Substitutions in a nanobody directed at p-hydroxyphenylacetate 3-hydroxylase

The binder covers a patch of strands and adjoining loops on the reductase component of bacterial p-hydroxyphenylacetate 3-hydroxylase. On this surface, arginines and acidic side chains lie among small residues and a leucine. All structures and effects described here are computed predictions, unverified by measurement.

Target sequence: MTHAPRTVDAAAFREAMARFASGVTVVTARSARDGRLAGFTASAFSSLSLDPPLVLVCLDRRADSYRVFSEAEAMAVSVLAHGQHDLALHFASKGIDKFSGRALERGEATGLPLIPGALAHIECAMHDRLEGGDHVILVGRVLRAAVGEGEPLVHYNRAFGRFVRG

Starting nanobody (VHH): EVQLVESGGGLVQAGGSLRLSCVASGIIRSFSIYAWYRQPPGNERDWVATIIGGDTVYADSVKGRFTVSRDNAKNTLYLQMNSLEPEDTATYYCWDLARDIWGQGTLVTVSS

Folding the sequences together gives this model.
């Protein structure tokens, strides 16, 4: 019955992905061209390699931040703690100034904004940018990793939650 | 190929000052990321400072004593080191983050 190339229904795809619980990150970068900052909230974050130390994050090509990340030499990842869902929503927003009036830390290796109180700060050199359909896969070579205290901010089935030990 | 060349190292008395230079042979973008590192004798390489345009971040051990600047017209990065202490004795390197290129280093010796 599938006479043309078949793709999964978009709603079915989103429902399946919603069943994958994840942490939440805020990813920041600066354009090497004009110095402009950008940031976005990402759940599509993963470790990739230990040697060399690599991570990846997926960014929608239509995102307001796309240009800055395409011109960036570095990116910084803050793994959010429970109670930081307002920051997750803030950096997921469109058409707003994400950085003015916020007390953010600066990364030692990159100078990029870091979320204070996050569970982890991961500073990267931009290692590669890979095609992923309507997203780009940003691959970072980890220059510095630091950990904080707390419980994770969890995202599951389109809602924020917390980790509960089994 | 882009190369980085550090200079300005030497012997200085405690409390003294030195200015290090790092000259790049290629084009430097205004907001490219560079860093200064140092390697004390017999030890690992330690981070000193990072610069992006006019923004800087410093290691706690050098805050208030060291200043990084850049002159884009000369493709040159500077490290002004004041109030030097014997613990600042090291080979100092500049690093181009994007190209993962290090200079050859310049030795700074601070005598007591």
């Amino acid at each position: 019955m599938t006479h043309a190339p078949r793709t999964v229904d978009a709603a079915a795809f989103r429902e399946a992905m919603a069943r994958f619980a994840s942490g939440v990150t805020v990813v920041t970068a600066r354009s090497a061209r004009d110095g402009r900052l950008a940031g976005f909230t990402a759940s599509a974050f993963s470790s990739l390699s230990l040697d060399p130390p690599l991570v990846l994050v997926c960014l929608d090509r239509r995102a307001d931040s796309y240009r800055v990340f395409s011109e960036a030499e570095a990116m910084a990842v803050s793994v959010l703690a429970h109670g930081q869902h307002d920051l997750a929503l803030h950096f997921a927003s469109k058409g707003i100034d994400k950085f003015s009036g916020r007390a953010l830390e600066r990364g030692e290796a990159t100078g990029l904004p870091l979320i204070p109180g996050a569970l982890a700060h991961i500073e990267c050199a931009m290692h590669d940018r890979l095609e992923g359909g309507d997203h780009v896969i940003l691959v970072g070579r980890v220059l510095r990793a630091a950990v904080g205290e707390g419980e994770p901010l969890v995202h599951y089935n389109r809602a924020f939650g917390r980790f509960v030990r089994g | 190929e882009v190369q980085l060349v550090e200079s300005g190292g030497g012997l200085v008395q405690a409390g003294g000052s030195l200015r290090l230079s790092c000259v790049a042979s290629g084009i430097i973008r205004s907001f490219s990321i560079y860093a200064w590192y140092r390697q004390p004798p017999g030890n690992e390489r330690d981070w000193v400072a990072t610069i992006i345009g006019g923004d800087t971040v410093y290691a706690d051990s050098v805050k208030g004593r060291f200043t990084v600047s850049r002159d884009n017209a000369k493709n040159t990065l500077y490290l002004q080191m004041n109030s030097l202490e014997p613990e600042d004795t090291a080979t100092y390197y500049c690093w181009d983050l994007a190209r993962d290129i290090w200079g050859q280093g310049t030795l700074v010796t601070v005598s007591s």

Residues are numbered sequentially along each chain, not by an antibody scheme. In the binder's CDR1, F31 rests on the target loop from A32 to G35, while binder S32 and the backbone of I33 hydrogen-bond to target E73. Framework W47 and CDR2 T50 hydrogen-bond to the backbone of target E108. CDR2 also meets target R30 and R106, and CDR3 lies against target E73, A125 and L143. Every substitution is made in the working design, the best binder so far, which is initially the starting nanobody.

(1) If S32->Y is made, binding to the target is likely to be far poorer. The CDR1 serine hydrogen-bonds to target E73, and the tyrosine variant cannot be placed reliably on the target. Tyrosine keeps a hydroxyl, but probably holds it too far from the backbone to make the same bond.

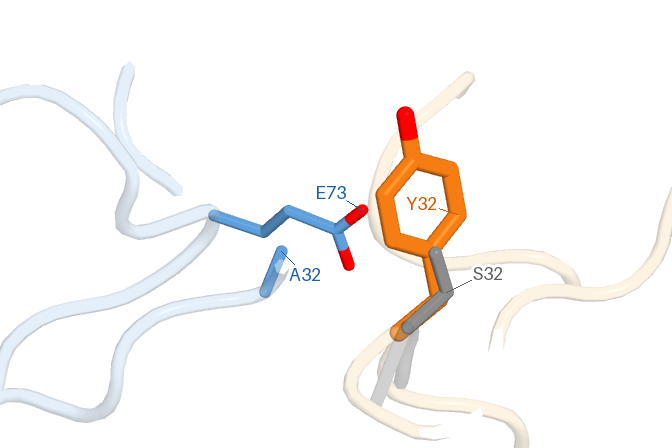
S32->Y overlaid on the earlier pose, with the old side chain gray, the new one orange, and target A32 and E73 blue. These views use one predicted model apiece and draw its polar contacts as dashes; the description keeps to bonds found in a majority of the models.

(2) The binder bearing S32->T, D55->G and T56->I is predicted to engage the target much less tightly than the working design does. Glycine removes the CDR2 carboxylate that pairs with target R30 and R106, a plausible cost. However, the serine bonded to target E73 and the threonine grazing target R106 change too, and no dependable structure separates their effects.

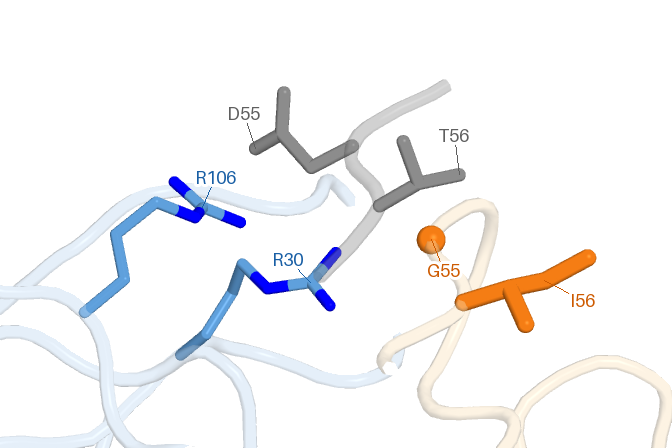
D55->G and T56->I with target R30 and R106.

(3) Calculations indicate that I33->H, V57->R and L97->W together strongly disfavor complex formation. No clear binding mode emerges. Arginine brings a positive charge to a position that lies against target R106, and tryptophan may overfill the leucine's place by target E73, A125 and L143. Histidine could also disturb the backbone bond to target E73, so the cause remains open.

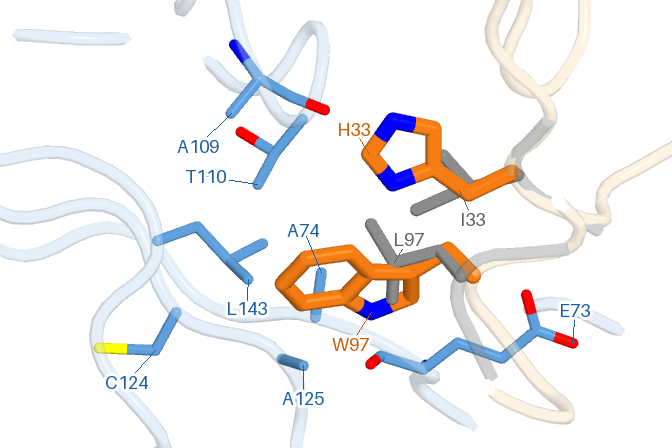
L97->W and I33->H overlaid on the earlier pose, near target E73, T110, A125 and L143.

(4) With the working design as the baseline, the combination of F31->Y, I52->T and L97->Y sharply lowers predicted affinity. The original nonpolar side chains contact the target at the A32 loop, at R30 and G111, and around L143, respectively. Each replacement brings a hydroxyl that may be costly to bury, but the variant's placement is uncertain and no single substitution can be blamed.

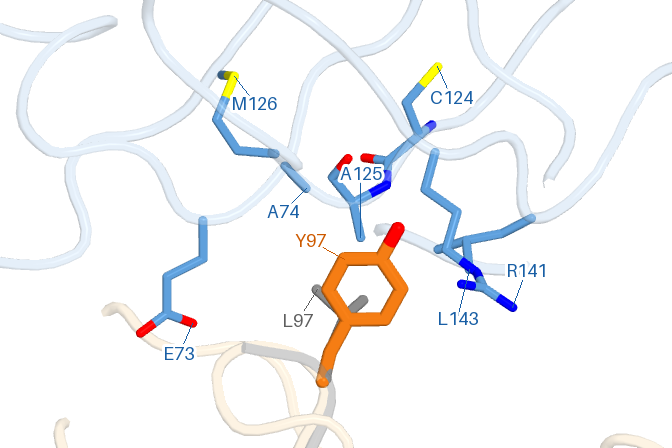
L97->Y overlaid on the earlier pose, near target E73, A125, R141 and L143.

(5) As far as binding the target goes, I33->Y is expected to be highly detrimental. This CDR1 isoleucine bonds to target E73 through its backbone, which tyrosine could in principle also do. The variant nevertheless gives no credible complex, suggesting that the ring does not fit.

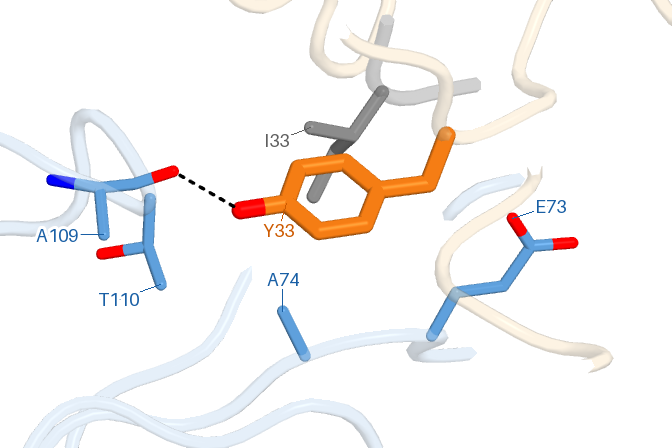
I33->Y with target E73, A74, A109 and T110.

(6) It seems that I52->V, when placed in the working design, is favorable to predicted binding. The CDR2 isoleucine sits against target R30 and G111, whereas the shorter valine only brushes target R30 and T110. Elsewhere, binder R29 gains a salt bridge to target E73, and binder I33 now meets target T110. Removing one carbon may let CDR1 settle closer. The substitution is carried forward.

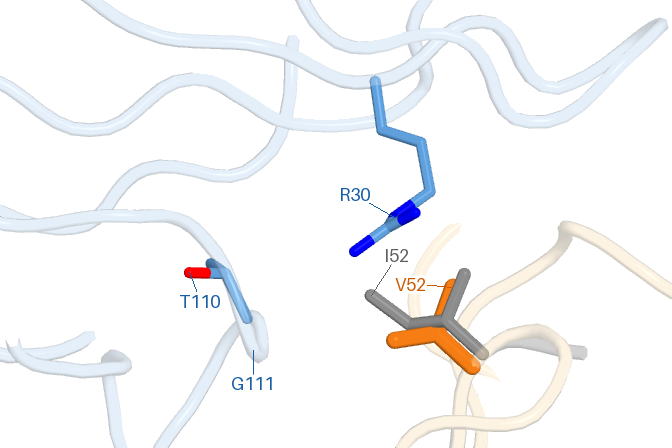
I52->V with target R30, T110 and G111.

(7) If S32->H, I33->S and L97->V are made, binding is likely to be much weaker. Before the change, binder S32 bonds to target E73, binder I33 touches target T110, and binder L97 lies among target E73, A74, A125 and L143. Any of these contacts could suffer, and the variant's structure is too uncertain to show which.

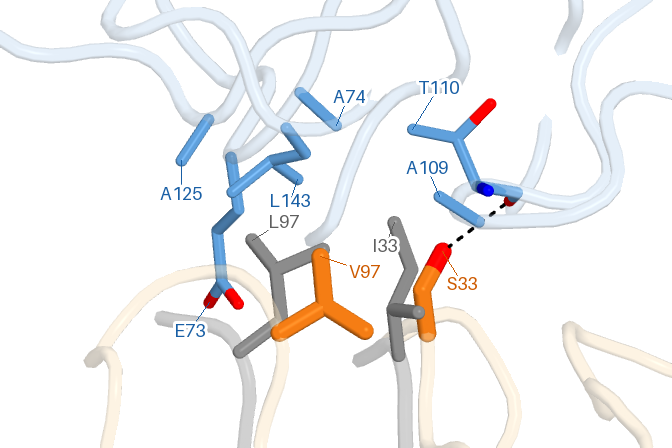
L97->V and I33->S with target E73, T110, A125 and L143.

(8) The binder bearing A98->V is predicted to hold the target far less tightly than the working design does. Alanine and valine both contact target E73 from CDR3, but the neighboring binder residue L97 loses its own contact with that glutamate. The branched valine may crowd the leucine, although this is a small change for so large a decline.

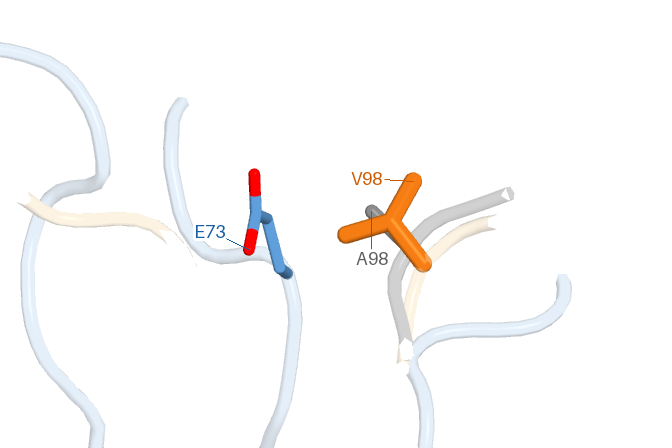
A98->V with target E73.

(9) Calculations indicate that I33->F strongly disfavors complex formation. Isoleucine provides a backbone bond to target E73 and a contact with target T110, while the variant finds no well-defined position. Because tyrosine behaves similarly, aromatic bulk is a likelier cause than the tyrosine hydroxyl.

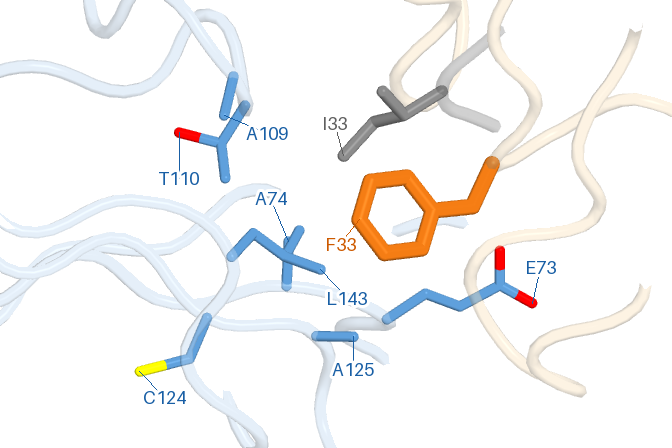
I33->F with target E73, A74, A109 and T110.

(10) Relative to the working design, F31->K lowers the computed affinity. Lysine lies against target A32, D34 and G35 just as phenylalanine does, so the contacts do not explain the loss. The new charge gains no salt bridge despite the nearby aspartate.

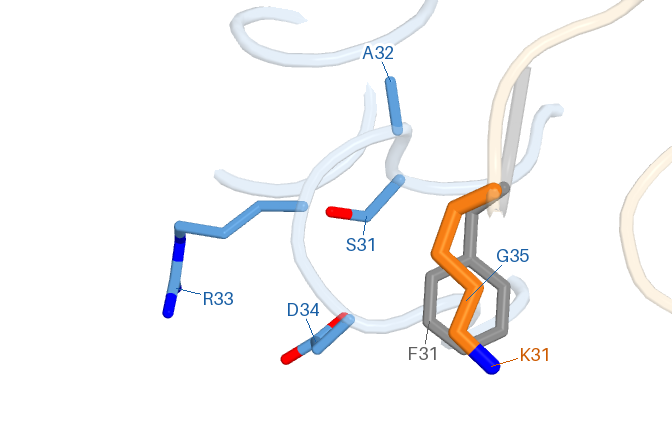
F31->K with target residues S31 to G35.

(11) For binding the target, the combination of F31->N, T56->A and L97->F is predicted to be severely detrimental. It alters the contact with the target's A32 loop, a glancing contact with target R106, and the packing around target L143, and yields no trustworthy arrangement. A ring at binder position 97 may be too large, but that substitution is not tested alone.

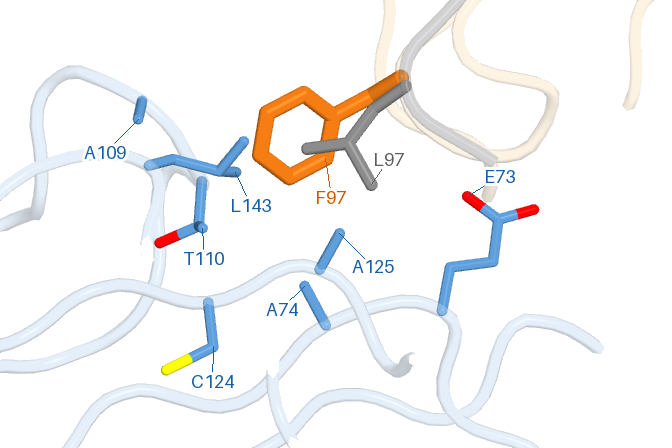
L97->F overlaid on the earlier pose, near target E73, A74, A125 and L143.

(12) It seems that F31->N alone is largely inconsequential for predicted binding. Asparagine keeps contact with target A32 and G35 and gives up target D34, so an aromatic ring appears dispensable here. The loss in variant 11 therefore probably involves its other substitutions. The working design retains F31.

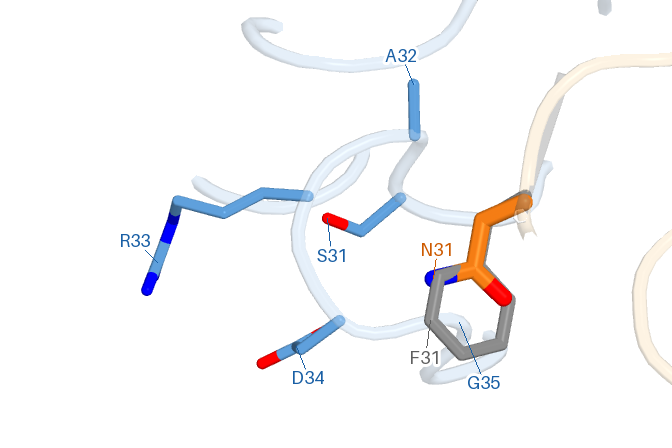
F31->N with target residues S31 to G35.

(13) If V57->L is made, binding to the target is likely to be better. The CDR2 valine lies against target R106, and leucine keeps that contact while also reaching target G111. The longer nonpolar side chain probably covers more of a surface that glycine leaves open. L57 joins V52 in the working design.

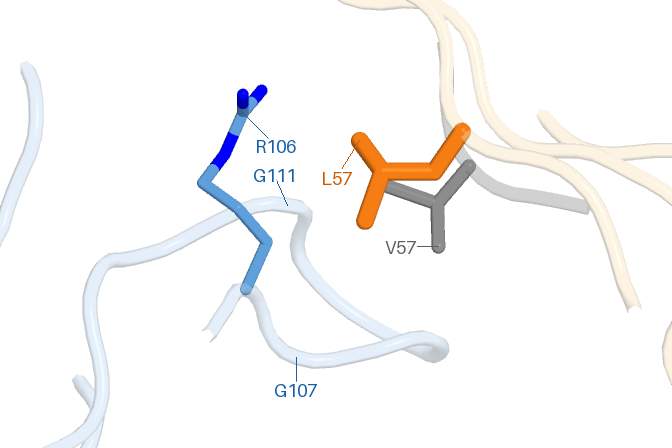
V57->L with target R106, G107 and G111.

(14) The binder bearing S32->D is expected to engage the target much more weakly than the working design does. A hydroxyl that bonds to target E73 becomes a carboxylate, and no reliable complex results. Repulsion between the acids is plausible, although the poor outcome with tyrosine suggests that size matters here too.

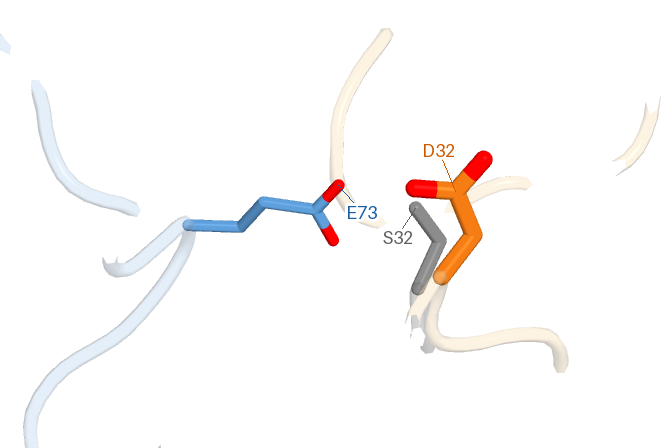
S32->D overlaid on the earlier pose, beside target E73.

(15) Calculations indicate that L97->K heavily disfavors complex formation. The CDR3 leucine now sits among target E73, A74, T110, A125 and L143, whereas the lysine variant has no convincing placement. Burying a charge among these mostly uncharged residues probably costs more than pairing with the glutamate could return.

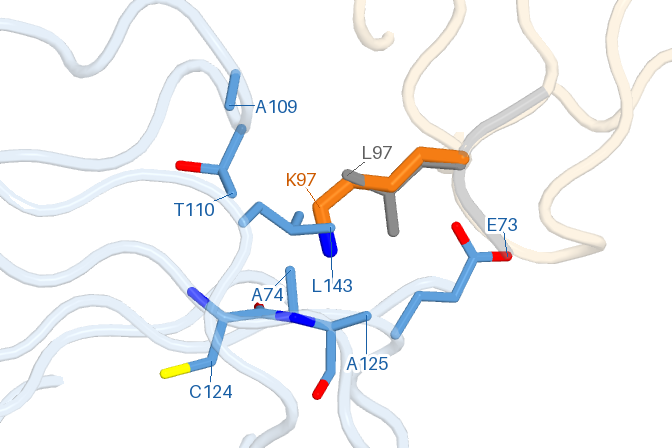
L97->K overlaid on the earlier pose, near target E73, A74, T110, A125 and L143.

(16) With the working design as the baseline, I33->P, L97->A and A98->V together raise predicted affinity. Proline stays against target T110 but, having no amide hydrogen, loses the backbone bond to target E73. Alanine only skims target A109, A125, R141 and L143, in place of the leucine's fuller packing. Valine keeps the contact with target E73 and adds a backbone hydrogen bond to target R141. Binder F31 and W95 also gain contacts with target R30 and A109, respectively. Since A98->V alone fares badly in variant 8, its effect seems to depend on context, perhaps on room freed at position 97. No one substitution can be credited, and all three are carried forward.

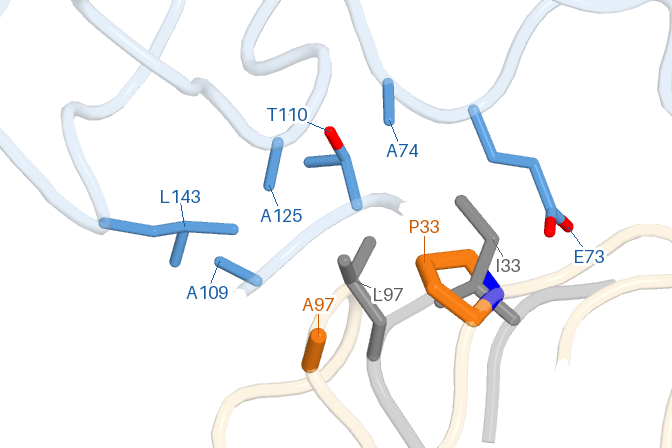
L97->A and I33->P with target E73, A109, T110, A125 and L143.

(17) As far as binding goes, T50->R is predicted to be very detrimental. Threonine bonds to the backbone of target E108, and arginine bonds to the backbones of both target G107 and E108. Binder L57 also gains a contact with target E108, and binder A97 a backbone bond to target R141. However, binder W47 loses its bond to target E108, and binder F31 and P33 part from target R33 and T110, respectively. The long side chain may displace neighbors whose contacts matter more than those gained, and T50 is retained.

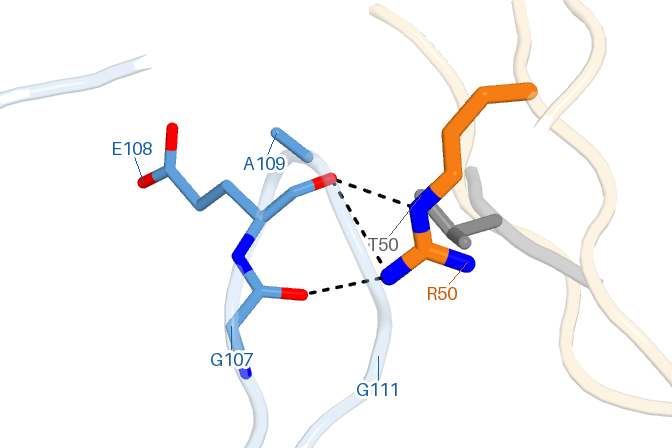
T50->R with target G107, E108, A109 and G111.

The best design overall is variant 16, which carries I33->P, I52->V, V57->L, L97->A and A98->V. It is predicted to bind far better than the starting nanobody, and its interface is modelled with confidence.

Final sequence: EVQLVESGGGLVQAGGSLRLSCVASGIIRSFSPYAWYRQPPGNERDWVATIVGGDTLYADSVKGRFTVSRDNAKNTLYLQMNSLEPEDTATYYCWDAVRDIWGQGTLVTVSS

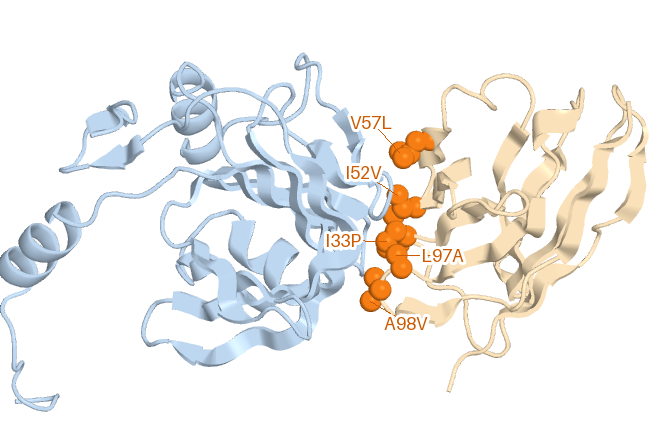
The final complex, with the target pale blue, the binder pale orange, and side chains that differ from the start as orange spheres.

The predictions favor a binder that supplies partners for this surface's charges and exposed backbone. Target E73 takes a hydrogen bond from the small binder residue S32 and a salt bridge from binder R29. Target R30 and R141 pair with the binder's acidic D55 and D100, respectively. Binder W47 and T50 hold the backbone of target E108, while binder W95 covers target A109 and L143. Of these binder positions, only 32 and 50 are tested individually, so the case for the others rests mainly on modelled contacts.

Around these anchors, the predictions favor aliphatic binder side chains of closely matched size: valine at 52, leucine at 57, and proline at 33 as a set with alanine at 97 and valine at 98. Binder position 31 accepts either phenylalanine or asparagine. The predictions disfavor tyrosine or aspartate at 32, aromatic rings at 33, lysine at 31 or 97, arginine at 50, and valine at 98 introduced alone. Aromatic residues at 97 are also suspect, although they appear only alongside other substitutions.